Nanobody substitutions against a winged helix-turn-helix protein

The target is a winged helix-turn-helix domain-containing protein from an Omnitrophica bacterium, possibly just one domain of it: MITITEIGITAGEIWHYLDDHGSATLEQLAKKTGKSRELLLMSLGWLAREGHIMLDSAEAGYKAALSGR

The starting binder was this 126-residue nanobody: QVQLVESGGGLVQAGGSLRLSCAVSGRTSSIAVMGWFRQAPGKEREFVAGIDWSTGSTYVADSAKGRFTISRDNAKNSVYLQMDSLKPEDTALYYCAASDGFVAFFIGKPDYGPYWGQGTQVTVSS

Predicted complex (target, then binder):
Amino acid sequence: MITITEIGITAGEIWHYLDDHGSATLEQLAKKTGKSRELLLMSLGWLAREGHIMLDSAEAGYKAALSGR
Amino acid sequence: QVQLVESGGGLVQAGGSLRLSCAVSGRTSSIAVMGWFRQAPGKEREFVAGIDWSTGSTYVADSAKGRFTISRDNAKNSVYLQMDSLKPEDTALYYCAASDGFVAFFIGKPDYGPYWGQGTQVTVSS
């Protein structure tokens, strides 16, 4: 069961990965973090809602990058 | 614009308890989450516990679950961390943090994320 705590921690991990690498696909984030697709999508959604990232649709998933980059 | 002052740290034997306090002052109306991070020597600062400022919902890291309880006193603009069953691996500098966003709190980057206190040392001897 995915918890709010897991969403928060995972959001932080995603943000730092993007800071280091510029952008990432959902597949790249899954490979790097070992986290489930469901957890990653929840964390990405919250990051986007607060304005920290931009999400773009790709054919097999999503691509994320930090806002203002 | 927001000031955080921690207190309650110290030296305690394994199995003991401590209560950390964090008083917040300044422009507090935008705070969404407050809580605690810790940093042991040579390690990255890590999340310990957080509390949603408006609802009182709490978040606790797996390493602290069942042992640490975070709470808030709305009248005193203060956040507390009750630490029970302390272990030597809990030894660290404990930082109070406050952020205007939920995920911003967890990003935890000084120049981007939360306001930080100066830290209070907790040392747990065996």

Numbering is sequential along each chain, without an antibody scheme. All structures and outcomes here are model predictions, and experiments might show something different.

The site was mostly helical, taking in target I4, T5, G8, I9, A11, G12, W15, H16, W46, L47 and E50, with T3 and H52 in loops. The starting nanobody met it mainly through CDR3, with Y59 in CDR2 and F47 in the framework also in contact.

The first design, F106Y in CDR3, scored far below the starting nanobody. Both rings lay against target G8 and I9, so the contacts don't explain the drop. Glycine leaves a helix surface open for close packing, and an extra hydroxyl may have been hard to accommodate there.

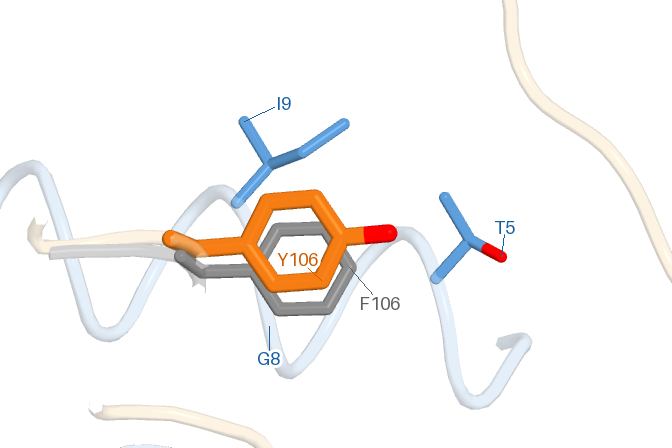
F106Y by target T5, G8 and I9, with the old side chain gray, the new one orange and target residues blue. These views use one predicted model apiece and draw its polar contacts as dashes; the discussion ignores those that don't recur across predictions.

F106G was predicted to weaken binding greatly. The ring that had covered target G8 and I9 was gone, and the complex could not be placed reliably. Lost packing and a more flexible loop are both plausible causes.

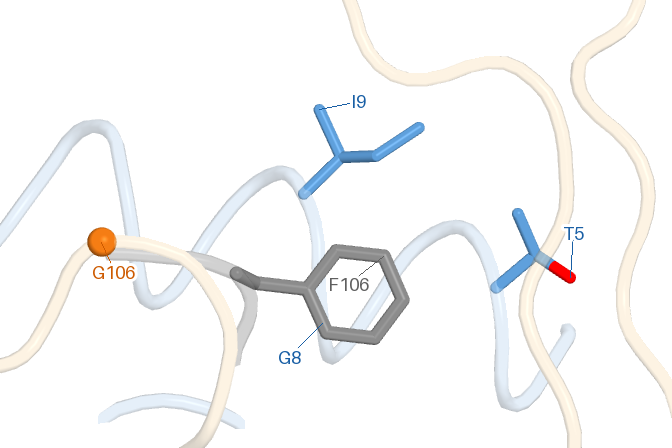
F106G laid onto the earlier design's pose, near target T5, G8 and I9.

With F102L, also in CDR3, the design fell far below the start. The phenylalanine had spanned target I4, G8 and W46 while its backbone hydrogen-bonded to target E50. Leucine kept only W46, and the nanobody's neighboring V103 lost target A11, L47 and its own backbone bond to E50. The ring probably helped seat this whole stretch of loop.

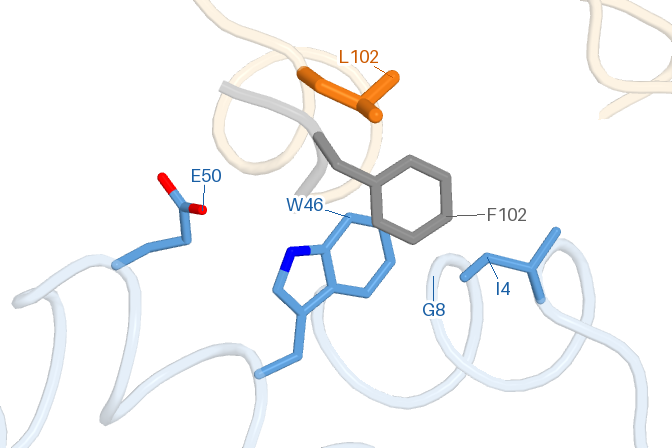
F102L with target I4, G8, W46 and E50.

Next door, V103D brought a large predicted loss of binding. Valine had nestled among target A11, W46, L47 and E50, whereas the aspartate version had no dependable pose. Burying a carboxylate among hydrophobic groups, beside another acid, was probably costly.

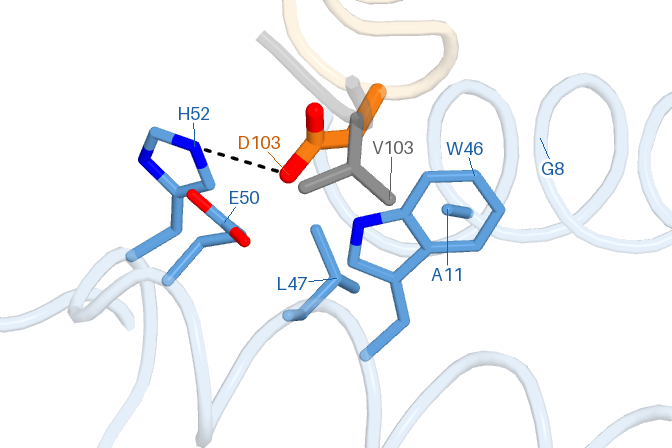
V103D among target A11, W46, L47, E50 and H52.

A design combining F102S, F106V and K109R scored far below the start, with no trustworthy placement. It removed both rings around target G8 and replaced the CDR3 lysine that had touched target W15 and formed a salt bridge with target D19. Losing the rings seems the likelier cause, though nothing was isolated.

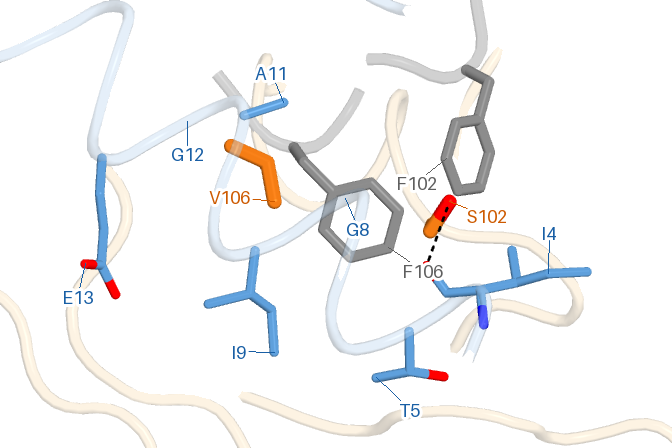
F102S and F106V near target I4, G8, I9 and G12.

F102Y, F106M and I107R together were predicted to weaken binding sharply. The pose shifted, putting Y102 on target T5, G8, I9 and W46 without the backbone bond to E50, and M106 on target I9 and G12. R107 kept isoleucine's contact with target W15 and backbone bond to H16, but packed against H16 in place of H52. The nanobody's A104 also lost its bond to target E50, so the loop appeared less well anchored.

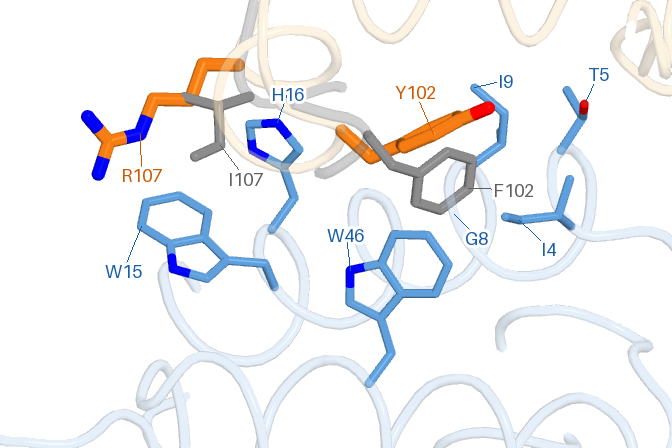
F102Y and I107R near target I4, G8, W15, H16 and W46, with the old binder laid onto the new pose.

Y59G in CDR2 scored above the start and became the best design so far. Tyrosine had rested on target I4 and T5, while glycine only grazed T5 and I9. However, the nanobody's D52 now reached target I4, and its S57 and the backbone of its T58 hydrogen-bonded to target T5. Removing the ring apparently let CDR2 settle against the helix, and the gain came despite K109 losing its salt bridge.

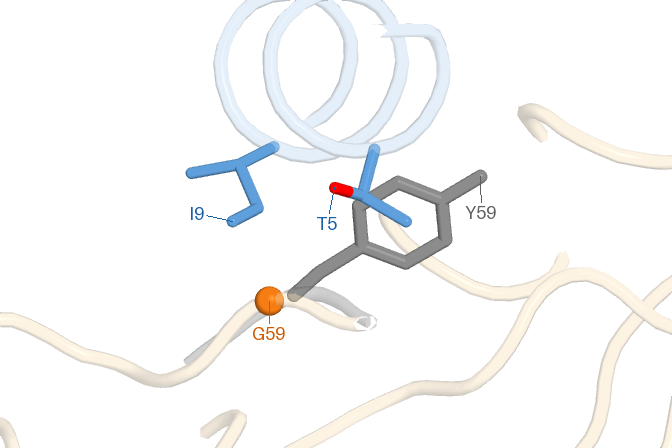
Y59G beside target T5 and I9, with the old binder laid onto the new pose.

Adding D52S and S57N, both in CDR2, was predicted to strengthen binding further, and both were carried forward. Serine at 52 gave up most of aspartate's contact with target I4. Asparagine at 57 kept a hydrogen bond to target T5, added one to its backbone and packed against I4 and T5. The longer polar side chain may have helped, but the pair was scored together.

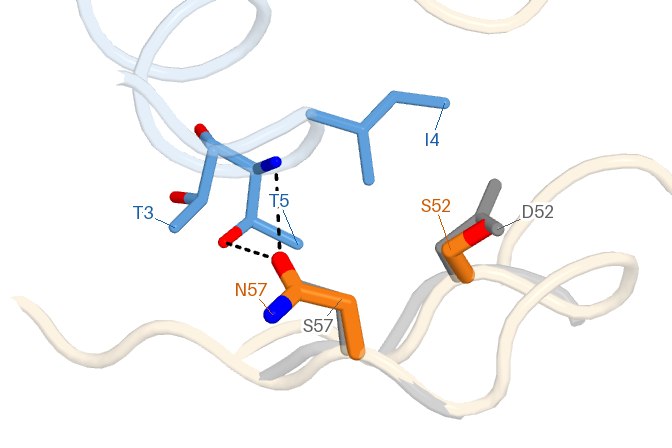
D52S and S57N next to target T3, I4 and T5.

On that background, G59F, F102V and F106N scored far below the best design so far. No reliable pose emerged. Bulk had returned beside target T5 while both CDR3 rings had left target G8, and any of these changes could have contributed.

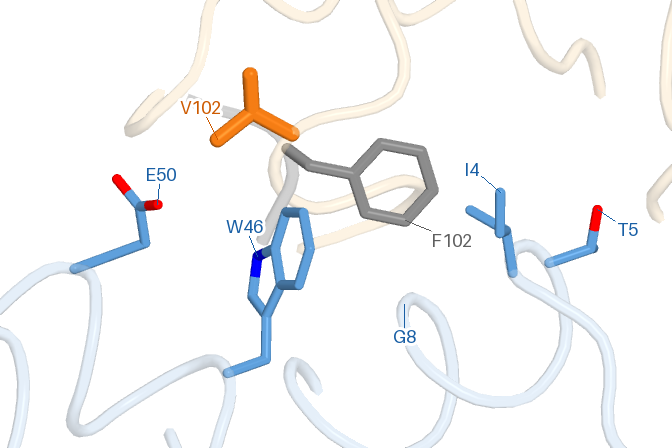
F102V near target I4, G8, W46 and E50.

The CDR3 pair G101A and V103L was predicted to weaken binding. Alanine lost glycine's faint contact with target E50. Leucine kept target A11, W46 and L47 and reached H52, but lost valine's packing and backbone bond with E50. The nanobody's F102 also lost target G8 and its bond to E50. A larger side chain at 103, or reduced flexibility at 101, may have displaced the loop.

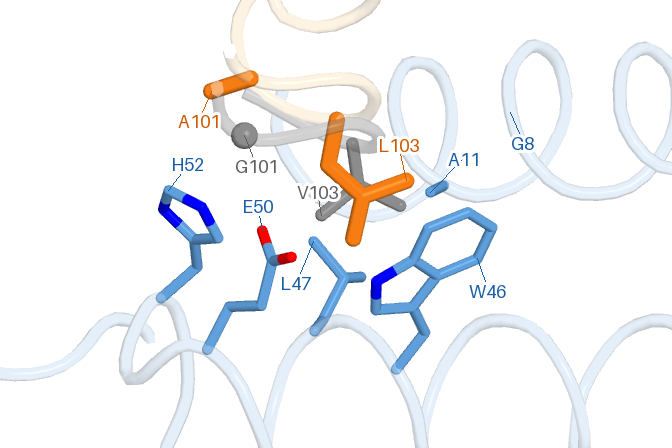
G101A and V103L around target A11, W46, L47, E50 and H52.

S52D, G101K and Y112G together scored above the best design so far and replaced it. The restored aspartate packed on target I4 again, and lysine lay against target E50, which glycine had only brushed. Glycine at 112 in CDR3 gave up tyrosine's packing on target W15 and H52 and its hydrogen bond to H52, while the nanobody's I107 gained target L47. A positive charge near E50 is chemically reasonable, but no salt bridge appeared, and the credit belongs to the set.

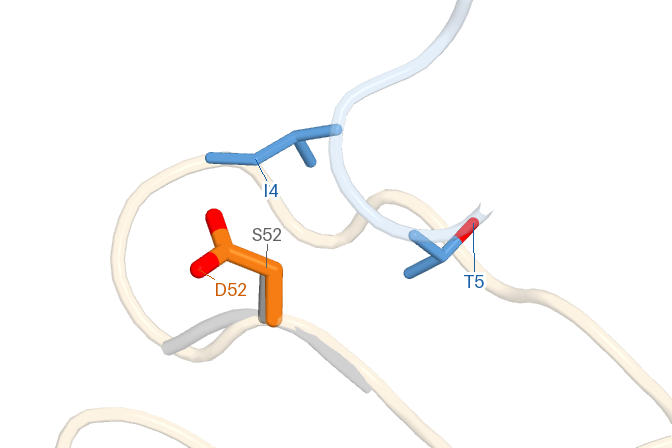
S52D beside target I4 and T5.

From there, N57L with I107F gave a large predicted drop in binding. Leucine, whose side chain cannot hydrogen-bond, lost asparagine's bonds to target T5 and only skimmed I4. The nanobody's T58 lost its backbone bond to T5 too. Phenylalanine kept isoleucine's contacts with target W15, H16, L47 and H52. The visible damage was thus in CDR2, although the larger ring could also have mattered.

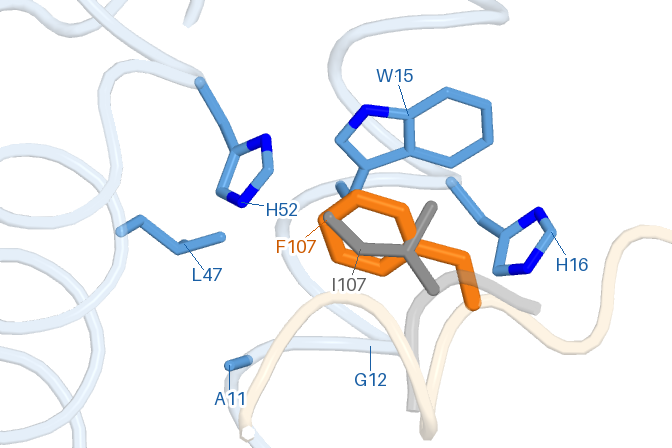
I107F among target W15, H16, L47 and H52.

The CDR2 combination T55G, N57S and G59Y landed far below the best design so far. Position 55 lost its light touch on target I4, and 57 no longer held the target steadily. Tyrosine returned to target I4 and T5, while the nanobody's D52 and T58 lost their contacts there. This largely undid what Y59G had achieved, suggesting that the ring held CDR2 away. A new hydrogen bond from K101 to the target E50 backbone did not compensate.

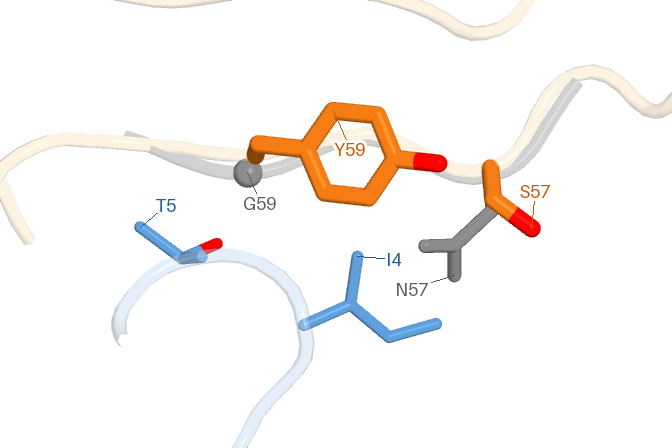
N57S and G59Y by target I4 and T5, with the old binder laid onto the new pose.

N57S alone scored about level with the best design so far, which was kept. Serine made only glancing contact with target T3, I4 and T5, without asparagine's hydrogen bonds. Those bonds were apparently dispensable here, which points to G59Y or T55G, or their combination with serine, for the previous loss.

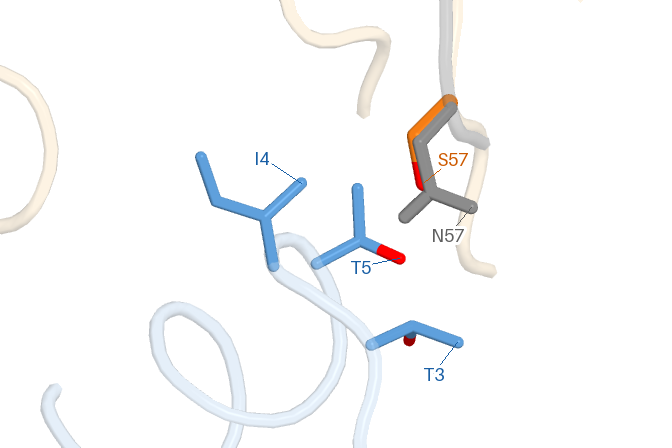
N57S near target T3, I4 and T5.

V103N with F106Y was predicted to weaken binding greatly. Asparagine kept target W46 and E50 but lost valine's contacts with A11 and L47 and the backbone bond to E50, as might be expected of a polar group in a hydrophobic recess. Tyrosine still covered target G8 and I9, and CDR2 lost contact with target I4. Since F106Y had been costly alone, the share due to V103N is unclear.

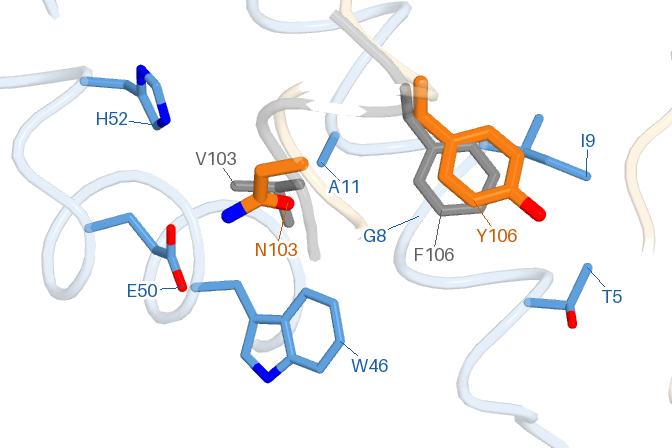
V103N and F106Y with target G8, I9, A11, W46 and E50.

F102Q scored far below the best design so far. Like leucine earlier, glutamine kept only target W46, losing I4, G8 and the backbone bond to E50. The nanobody's V103 gained target H52, while its I107 lost target L47. Hydrophobic and polar replacements giving such similar results suggests that the ring's size and flat shape mattered.

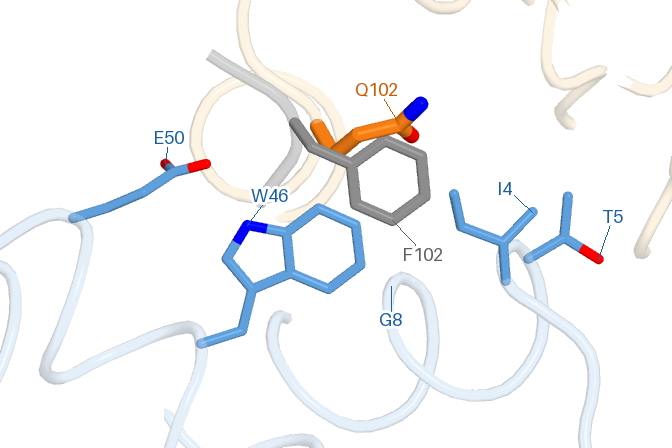
F102Q with target I4, G8, W46 and E50.

Combining D52S, V103T and F106L caused a steep fall in predicted binding and left the pose uncertain. Threonine has valine's shape but brought a hydroxyl to the position facing target A11 and L47, and leucine lacked the flat face that had covered target G8. D52S, by target I4, had been part of an earlier improvement, so the CDR3 changes are the likelier causes.

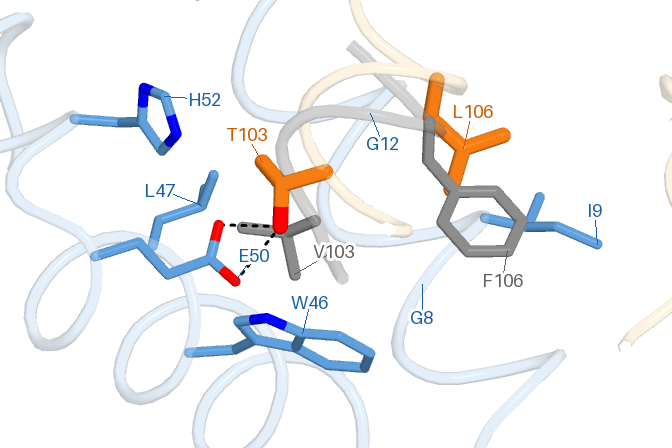
V103T and F106L near target G8, I9, W46, L47 and E50.

G59E with F106Y also scored far below the best design so far. Glutamate packed on target T5 and I9, which glycine had hardly reached, and tyrosine kept phenylalanine's contacts with target G8 and I9. The nanobody's D52 and N57 lost target I4, and N57 lost its bond to the T5 backbone. The same losses had accompanied V103N with F106Y, so they cannot be pinned on the glutamate.

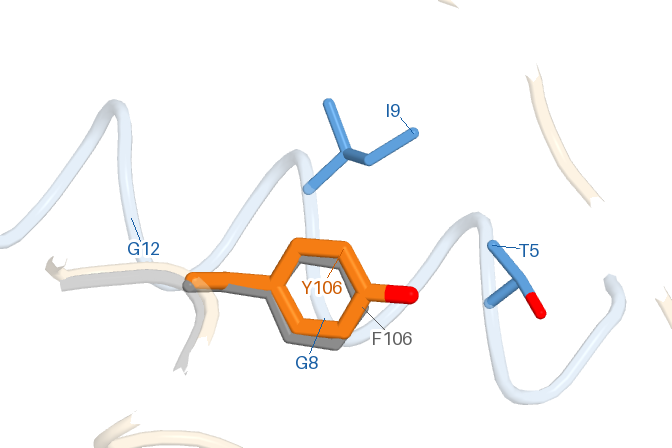
F106Y beside target T5, G8, I9 and G12.

The best design overall carried S57N, Y59G, G101K and Y112G, with position 52 back at aspartate. It scored far above the start and had a confidently predicted interface: QVQLVESGGGLVQAGGSLRLSCAVSGRTSSIAVMGWFRQAPGKEREFVAGIDWSTGNTGVADSAKGRFTISRDNAKNSVYLQMDSLKPEDTALYYCAASDKFVAFFIGKPDGGPYWGQGTQVTVSS

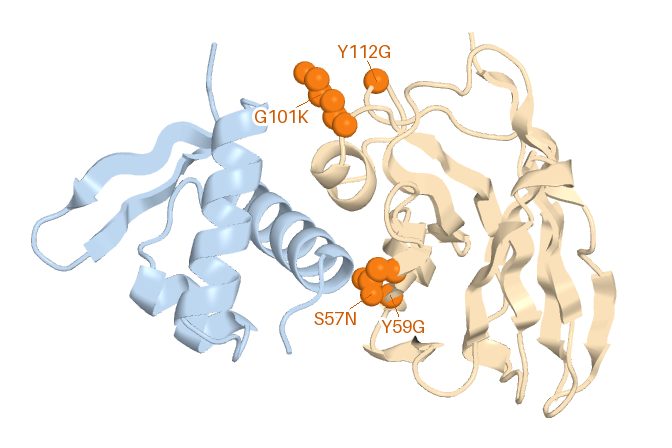
The final complex, with the target pale blue, the binder pale orange and side chains that differ from the start as orange spheres.

For this target, the predictions favor a hydrophobic CDR3 core. That means phenylalanine at 102 across target I4, G8 and W46, valine at 103 against target A11, W46 and L47, and phenylalanine at 106 over target G8 and I9, with the backbone of 102 to 104 hydrogen-bonding to target E50. Isoleucine at 107 extends the interface to target W15, L47 and H52, though it was never varied alone.

In CDR2 they favor glycine at 59, which seems to let the loop approach target I4 and T5, and a small polar residue at 57, where asparagine and serine scored alike. Lysine at 101 and glycine at 112 were favored only as part of a set. The changes to avoid are smaller or polar replacements for either phenylalanine, even tyrosine at 106, an acid at 103, and probably other polar or larger residues at 103 or renewed bulk at 59.